Interviewer: The target is proteasome assembly chaperone 4 from Culicinae mosquitoes, possibly just one domain of it: MATLLPSNFSSHLCSVEVCDVQYNMRILKMKDSVFIYIGENKAENFDEMAMALPTETSEICSTTIMGEVVGCGSEDLAQKLARKLKKQVYLSANVPNDRIVRPSIERKLFEEINNNRECF

The starting design is a 69-residue minibinder: SSVLFDLMFDIFDTLDVDTEEEEEEYIEEMFEKYKDPFFKEGKSEKKIRKIVKVLVSIAKREKEQQKNN

Here is the predicted structure of the unmutated complex.
Amino acid sequence: MATLLPSNFSSHLCSVEVCDVQYNMRILKMKDSVFIYIGENKAENFDEMAMALPTETSEICSTTIMGEVVGCGSEDLAQKLARKLKKQVYLSANVPNDRIVRPSIERKLFEEINNNRECF
Amino acid sequence: SSVLFDLMFDIFDTLDVDTEEEEEEYIEEMFEKYKDPFFKEGKSEKKIRKIVKVLVSIAKREKEQQKNN
Repeated sequence: MATLLPSNFSSHLCSVEVCDVQYNMRILKMKDSVFIYIGENKAENFDEMAMALPTETSEICSTTIMGEVVGCGSEDLAQKLARKLKKQVYLSANVPNDRIVRPSIERKLFEEINNNRECF
Repeated sequence: SSVLFDLMFDIFDTLDVDTEEEEEEYIEEMFEKYKDPFFKEGKSEKKIRKIVKVLVSIAKREKEQQKNN
């Protein structure tokens, strides 16, 4: 039962394996914003979400929409993404806050942006 | 397949509420429609309702921004 997307929305799926765990990155491009979900392919948790956007002065405003205030890595990454993409970003990054896993997932995400910018 | 993204796409496609009462009814409708697949994933009723509310809030924000453009 697939729901049709609005004609100016698009979705993109990519994956990365880190430490024998497969992570899916699901991107929904909207008119003036992007929603990015990251989580394990076996269990799609939705435990945190943050939003970030550039302001008129090019500073980045962000907030945590869902999840614990302490240890919410989604807000930090949302800020980086909003700066890179120069647009509003909703990010749900359901990944361990691990010194190996998180940088690897971030690197893959930025590679995907550089190679497929039109999907964001 | 993703139950989460099926729900999100459905909300973005069908959300059309003008009042708080209509929004509450819509949230309940979406919860009833998607609760069983989420239960199979092991999510609690409280968690499912939170997911629906968050996605509705995002969809409302996005539709309001489209009106200003």

How does it sit?

Designer: Every structure and binding effect here is computed, not measured. The binder lays its first and third helices against the target's strands and neighbouring loops. From the first, Leu4, Phe5, Met8, Phe9 and Phe12 cover a largely hydrophobic surface that includes the target's Leu28, Met30, Phe35 and Tyr37. From the third, Ile51, Val54, Leu55 and Ile58 meet the target's Phe46, Met49, Met66 and Tyr90, with polar contacts on either side.

Interviewer: Start with the binder change Lys47Val. Is it predicted to help, hurt or be neutral?

Designer: It hurts. Lys47, in the third helix, forms a salt bridge with the target's Asp47 and a hydrogen bond to the backbone of its Phe46. Valine, short and uncharged, can do neither and finds no lasting contact, which probably explains the loss. Lysine stays.

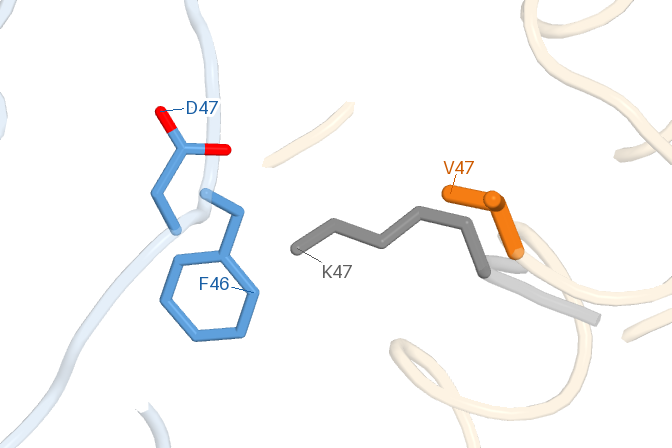
Lys47Val beside the target's Phe46 and Asp47, with the old side chain gray, the new one orange and target residues blue. Only one of the repeated predictions is pictured each time, with dashes for its possible hydrogen bonds; some don't hold up in repeat predictions, and the text doesn't count them.

Interviewer: Should we expect Phe9His to be a downgrade from the working design?

Designer: No, essentially a lateral move. In the first helix, Phe9 lies against the target's Thr3, Leu5 and Leu28, whereas histidine meets the target's own Phe9. The binder's Phe12 picks up Leu28, perhaps compensating, though its Arg61 stops resting against the target's Tyr90. The change is not kept.

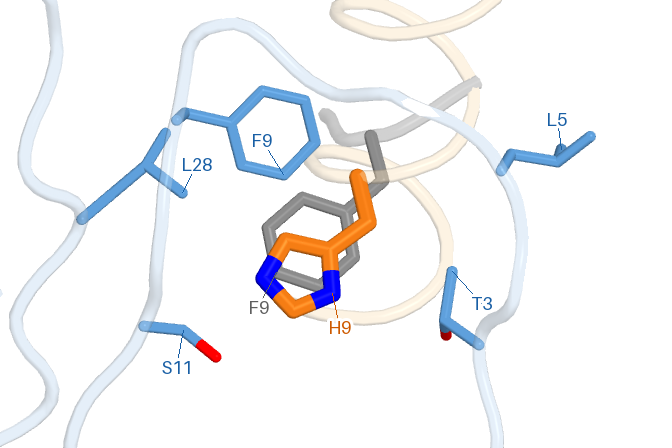
Phe9His with the target's Thr3, Leu5, Phe9, Ser11 and Leu28.

Interviewer: Tighter or looser predicted binding after Met8Leu?

Designer: Tighter. Both side chains reach from the first helix to the target's Leu28 and Phe35, but with leucine the binder's Phe12 also reaches Leu28 and its Leu55 reaches Phe35. Branched and less flexible than methionine, leucine may let its neighbours settle more closely on this hydrophobic patch. It joins the working design.

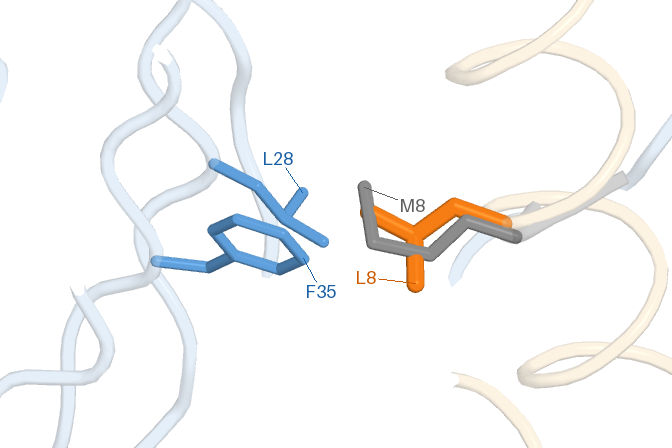
Met8Leu with the target's Leu28 and Phe35.

Interviewer: What does Phe5Met do to the computed affinity?

Designer: Nothing meaningful. In the working design this first-helix ring rests on the target's Arg26 and Tyr37, and methionine keeps only Arg26. A flexible nonpolar chain seems an adequate substitute, but without a gain, phenylalanine stays.

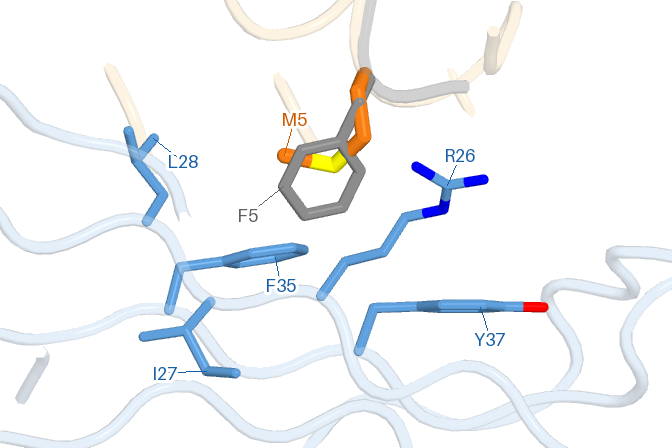
Phe5Met with the target's Arg26, Ile27, Leu28, Phe35 and Tyr37.

Interviewer: Is Lys43Phe modelled as a poorer binder than the working design?

Designer: No, an equivalent one. Lys43, in the loop before the third helix, hydrogen-bonds to the backbone of the target's Glu44. Phenylalanine gives that up and leans on the target's Asn45, to which the binder's Lys47 now hydrogen-bonds. The exchange appears even, and lysine is retained.

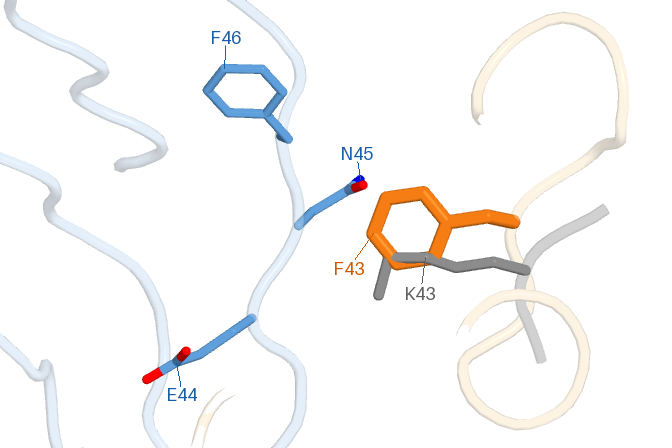
Lys43Phe with the target's Glu44, Asn45 and Phe46.

Interviewer: Is Glu62Leu expected to keep, gain or lose binding?

Designer: Likely to lose it. Glu62, in the third helix, lies against the target's Met30 and Tyr90 while hydrogen-bonding to Ser33, Gln88 and Tyr90. Leucine preserves the packing but cannot make those bonds, and the binder's Val54 and Arg61 lose contacts too. This spot apparently needs a polar tip as well as bulk, so glutamate stays.

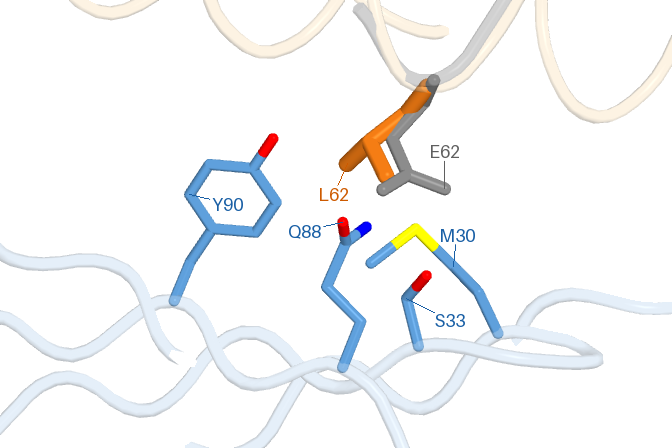
Glu62Leu with the target's Met30, Ser33, Gln88 and Tyr90.

Interviewer: How do the predictions rate Asp10Thr: helpful, harmful or neutral?

Designer: Neutral. Asp10, in the first helix, has no stable contact with the target, and threonine only grazes the target's Thr3. The charge probably matters little so far out on the rim. The change is left behind.

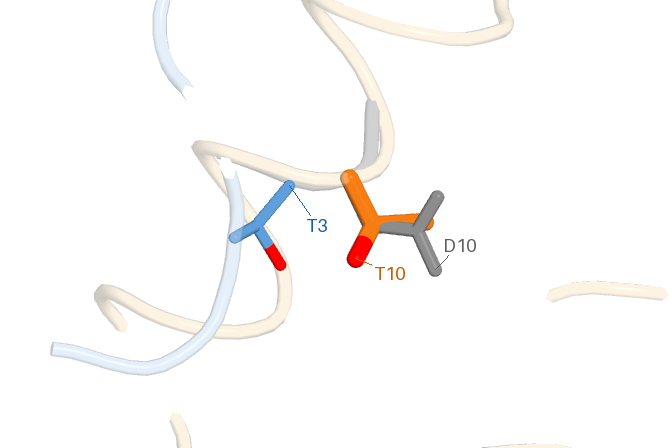
Asp10Thr with the target's Thr3.

Interviewer: Would Asp13Asn count as a predicted downgrade?

Designer: No, an upgrade. Asp13, in the first helix, rests against the target's Thr3. Asparagine instead hydrogen-bonds to the backbone of the target's Leu4 and lies against its Pro6. The binder's Phe9 gains both of those residues, and its Phe12 gains Pro6. Unlike aspartate's carboxylate, an amide can donate a hydrogen bond, which may help hold the target's N-terminal loop against the helix. Asn13 is carried forward with Leu8.

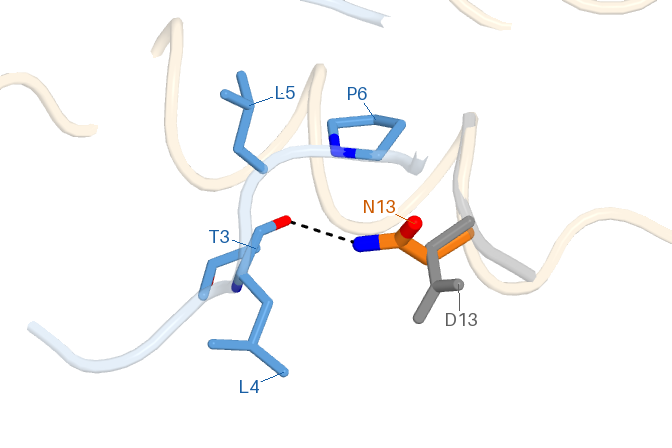
Asp13Asn with the target's Thr3, Leu4, Leu5 and Pro6.

Interviewer: Does the modelled binding get tighter or looser with Leu55Phe?

Designer: Neither, really. Leu55, in the third helix, touches the target's Phe35 and Phe46, while the larger ring keeps only Phe46. Elsewhere the binder's Leu4 gains the target's Glu44, and the binder's Phe9 loses the target's Leu4. Extra bulk seems to buy nothing, so leucine remains.

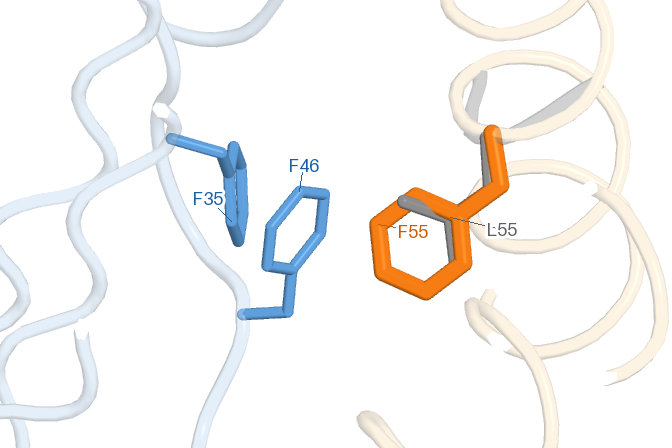
Leu55Phe with the target's Phe35 and Phe46.

Interviewer: What is Glu41Asp predicted to do to affinity?

Designer: Affinity holds steady. Glu41, in the second helix, only brushes the target's Glu44, and the shorter aspartate brushes Lys42 and Glu44. The backbone at the binder's Val3 and Leu4 gains hydrogen bonds to Glu44, yet no benefit follows, and the contacts don't say why. The working design is unchanged.

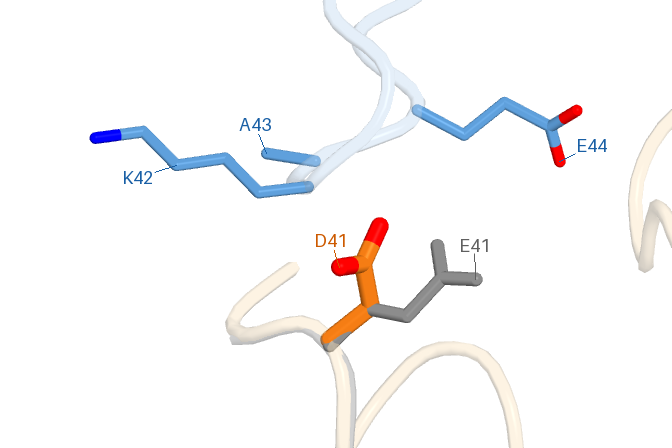
Glu41Asp with the target's Lys42, Ala43 and Glu44.

Interviewer: Is Glu62Ala a poorer binder in the predictions?

Designer: Yes, much poorer. Alanine loses glutamate's hydrogen bonds to the target's Ser33, Gln88 and Tyr90, and only skims its Phe9 and Met30. The binder's Phe9 and Asn13 also let go of the target's Pro6. Leucine at least preserved the packing here, so the larger drop suggests that both the body and the tip of glutamate contribute. Glu62 stays.

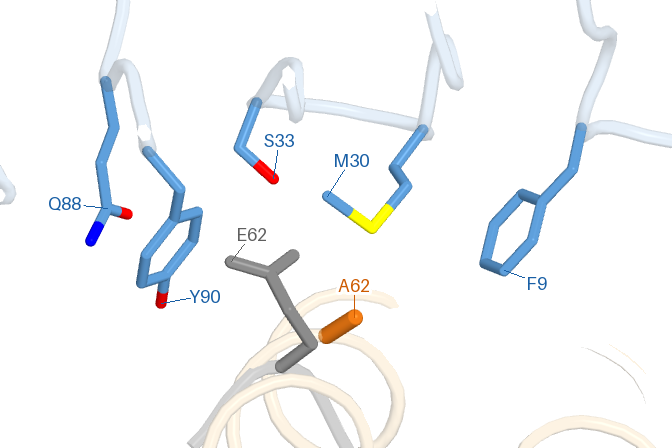
Glu62Ala with the target's Phe9, Met30, Ser33, Gln88 and Tyr90.

Interviewer: Do you expect Asp6Glu to keep, gain or lose binding?

Designer: Likely to keep it. From the first helix, aspartate makes glancing contact with the target's Met1 and Thr3, and glutamate adds an equally faint touch on Ala2. The same charge on a longer arm finds no firm partner, and the change is not adopted.

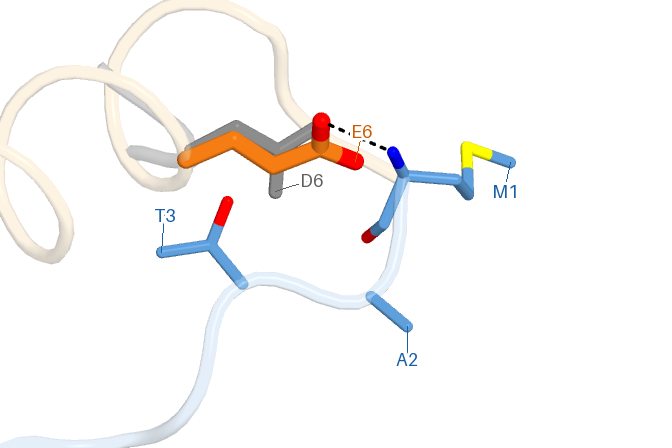
Asp6Glu with the target's Met1, Ala2 and Thr3.

Interviewer: Rate Ile51Phe as computed: does it help, hurt or make no difference?

Designer: It hurts. Ile51, in the third helix, sits on the target's Phe46. Phenylalanine extends to Met49 and Met66 as well, and other binder residues gather around Phe46. But over on the first helix, the binder's Phe9 loses the target's Leu4 and Pro6, and Phe12 also loses Pro6. The larger ring may shift how the binder sits, trading distant contacts for local ones. Isoleucine is kept.

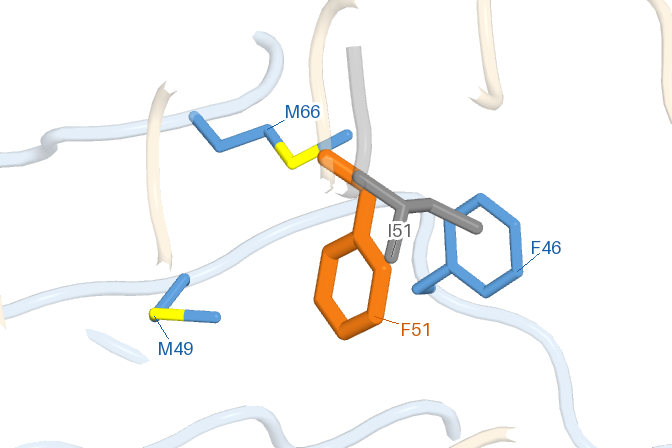
Ile51Phe with the target's Phe46, Met49 and Met66.

Interviewer: Should Leu8His be considered a downgrade, going by the predictions?

Designer: Yes, a large one. Histidine still touches the target's Leu28 and Phe35, but it puts a polar ring where both methionine and leucine offer a nonpolar surface. Burying its nitrogens without partners is probably costly. The binder's Phe9 and Phe12 also lose contacts with the target's N-terminal loop. Leu8 stays.

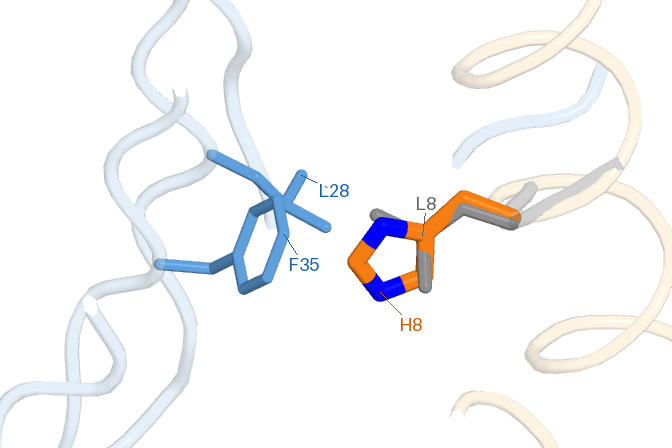
Leu8His with the target's Leu28 and Phe35.

Interviewer: Is binding expected to be tighter or looser after Ser2Tyr?

Designer: Looser. Ser2, just before the first helix, tucks against the target's Arg26 and hydrogen-bonds to its Glu44. Tyrosine also has a hydroxyl, but on a much longer side chain, and it only grazes Glu44. New contacts from the binder's Asp6 and Val54 evidently don't compensate. Serine's small size seems to suit the spot, and it stays.

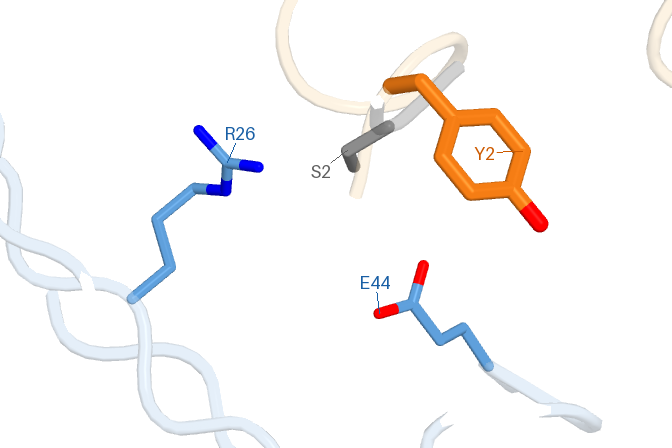
Ser2Tyr with the target's Arg26 and Glu44.

Interviewer: What does Lys50Arg do to the predicted affinity?

Designer: Nothing meaningful. Both long, positive side chains lie against the target's Met66 from the third helix, probably using their hydrocarbon stems, so the different tip matters little. Lysine is retained.

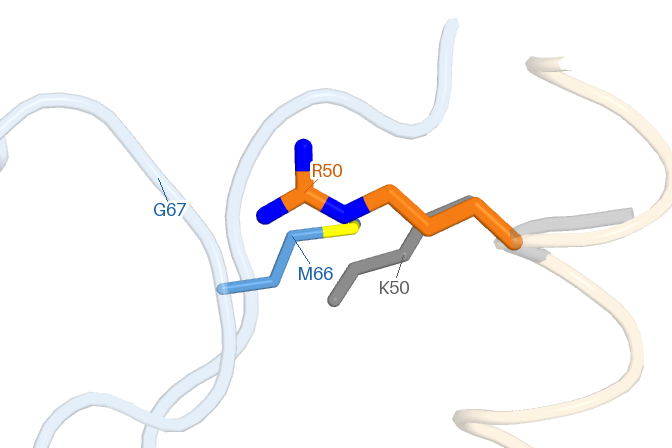
Lys50Arg with the target's Met66 and Gly67.

Interviewer: Which candidate comes out best overall?

Designer: The one carrying Met8Leu and Asp13Asn. It is predicted to bind far better than the start, with a confidently modelled interface. Its sequence is: SSVLFDLLFDIFNTLDVDTEEEEEEYIEEMFEKYKDPFFKEGKSEKKIRKIVKVLVSIAKREKEQQKNN

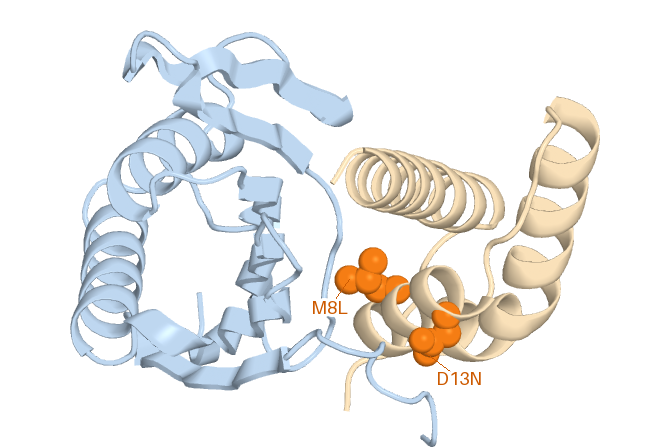
The whole final complex, with the target pale blue, the binder pale orange and the side chains that differ from the start as orange spheres.

Interviewer: What does this target want from a binder?

Designer: The predictions favor a well-fitted hydrophobic centre with specific polar contacts around it. On the binder, that means leucine at position 8 against the target's Leu28 and Phe35, flanked by nonpolar residues at 4, 5 and 12, and isoleucine at 51 against the target's Phe46. Around them, they favor asparagine at 13 for the target's N-terminal backbone, glutamate at 62 for its Ser33, Gln88 and Tyr90, lysine at 47 for its Asp47, and a small serine at 2 for its Glu44.

Binder positions 5, 6, 9, 10, 41, 43, 50 and 55 tolerate the substitutions tried, without predicted gain. What to avoid, on this evidence, is a polar ring at 8, a bulky aromatic at 2 or 51, and nonpolar replacements at 47 or 62, above all one as small as alanine at 62.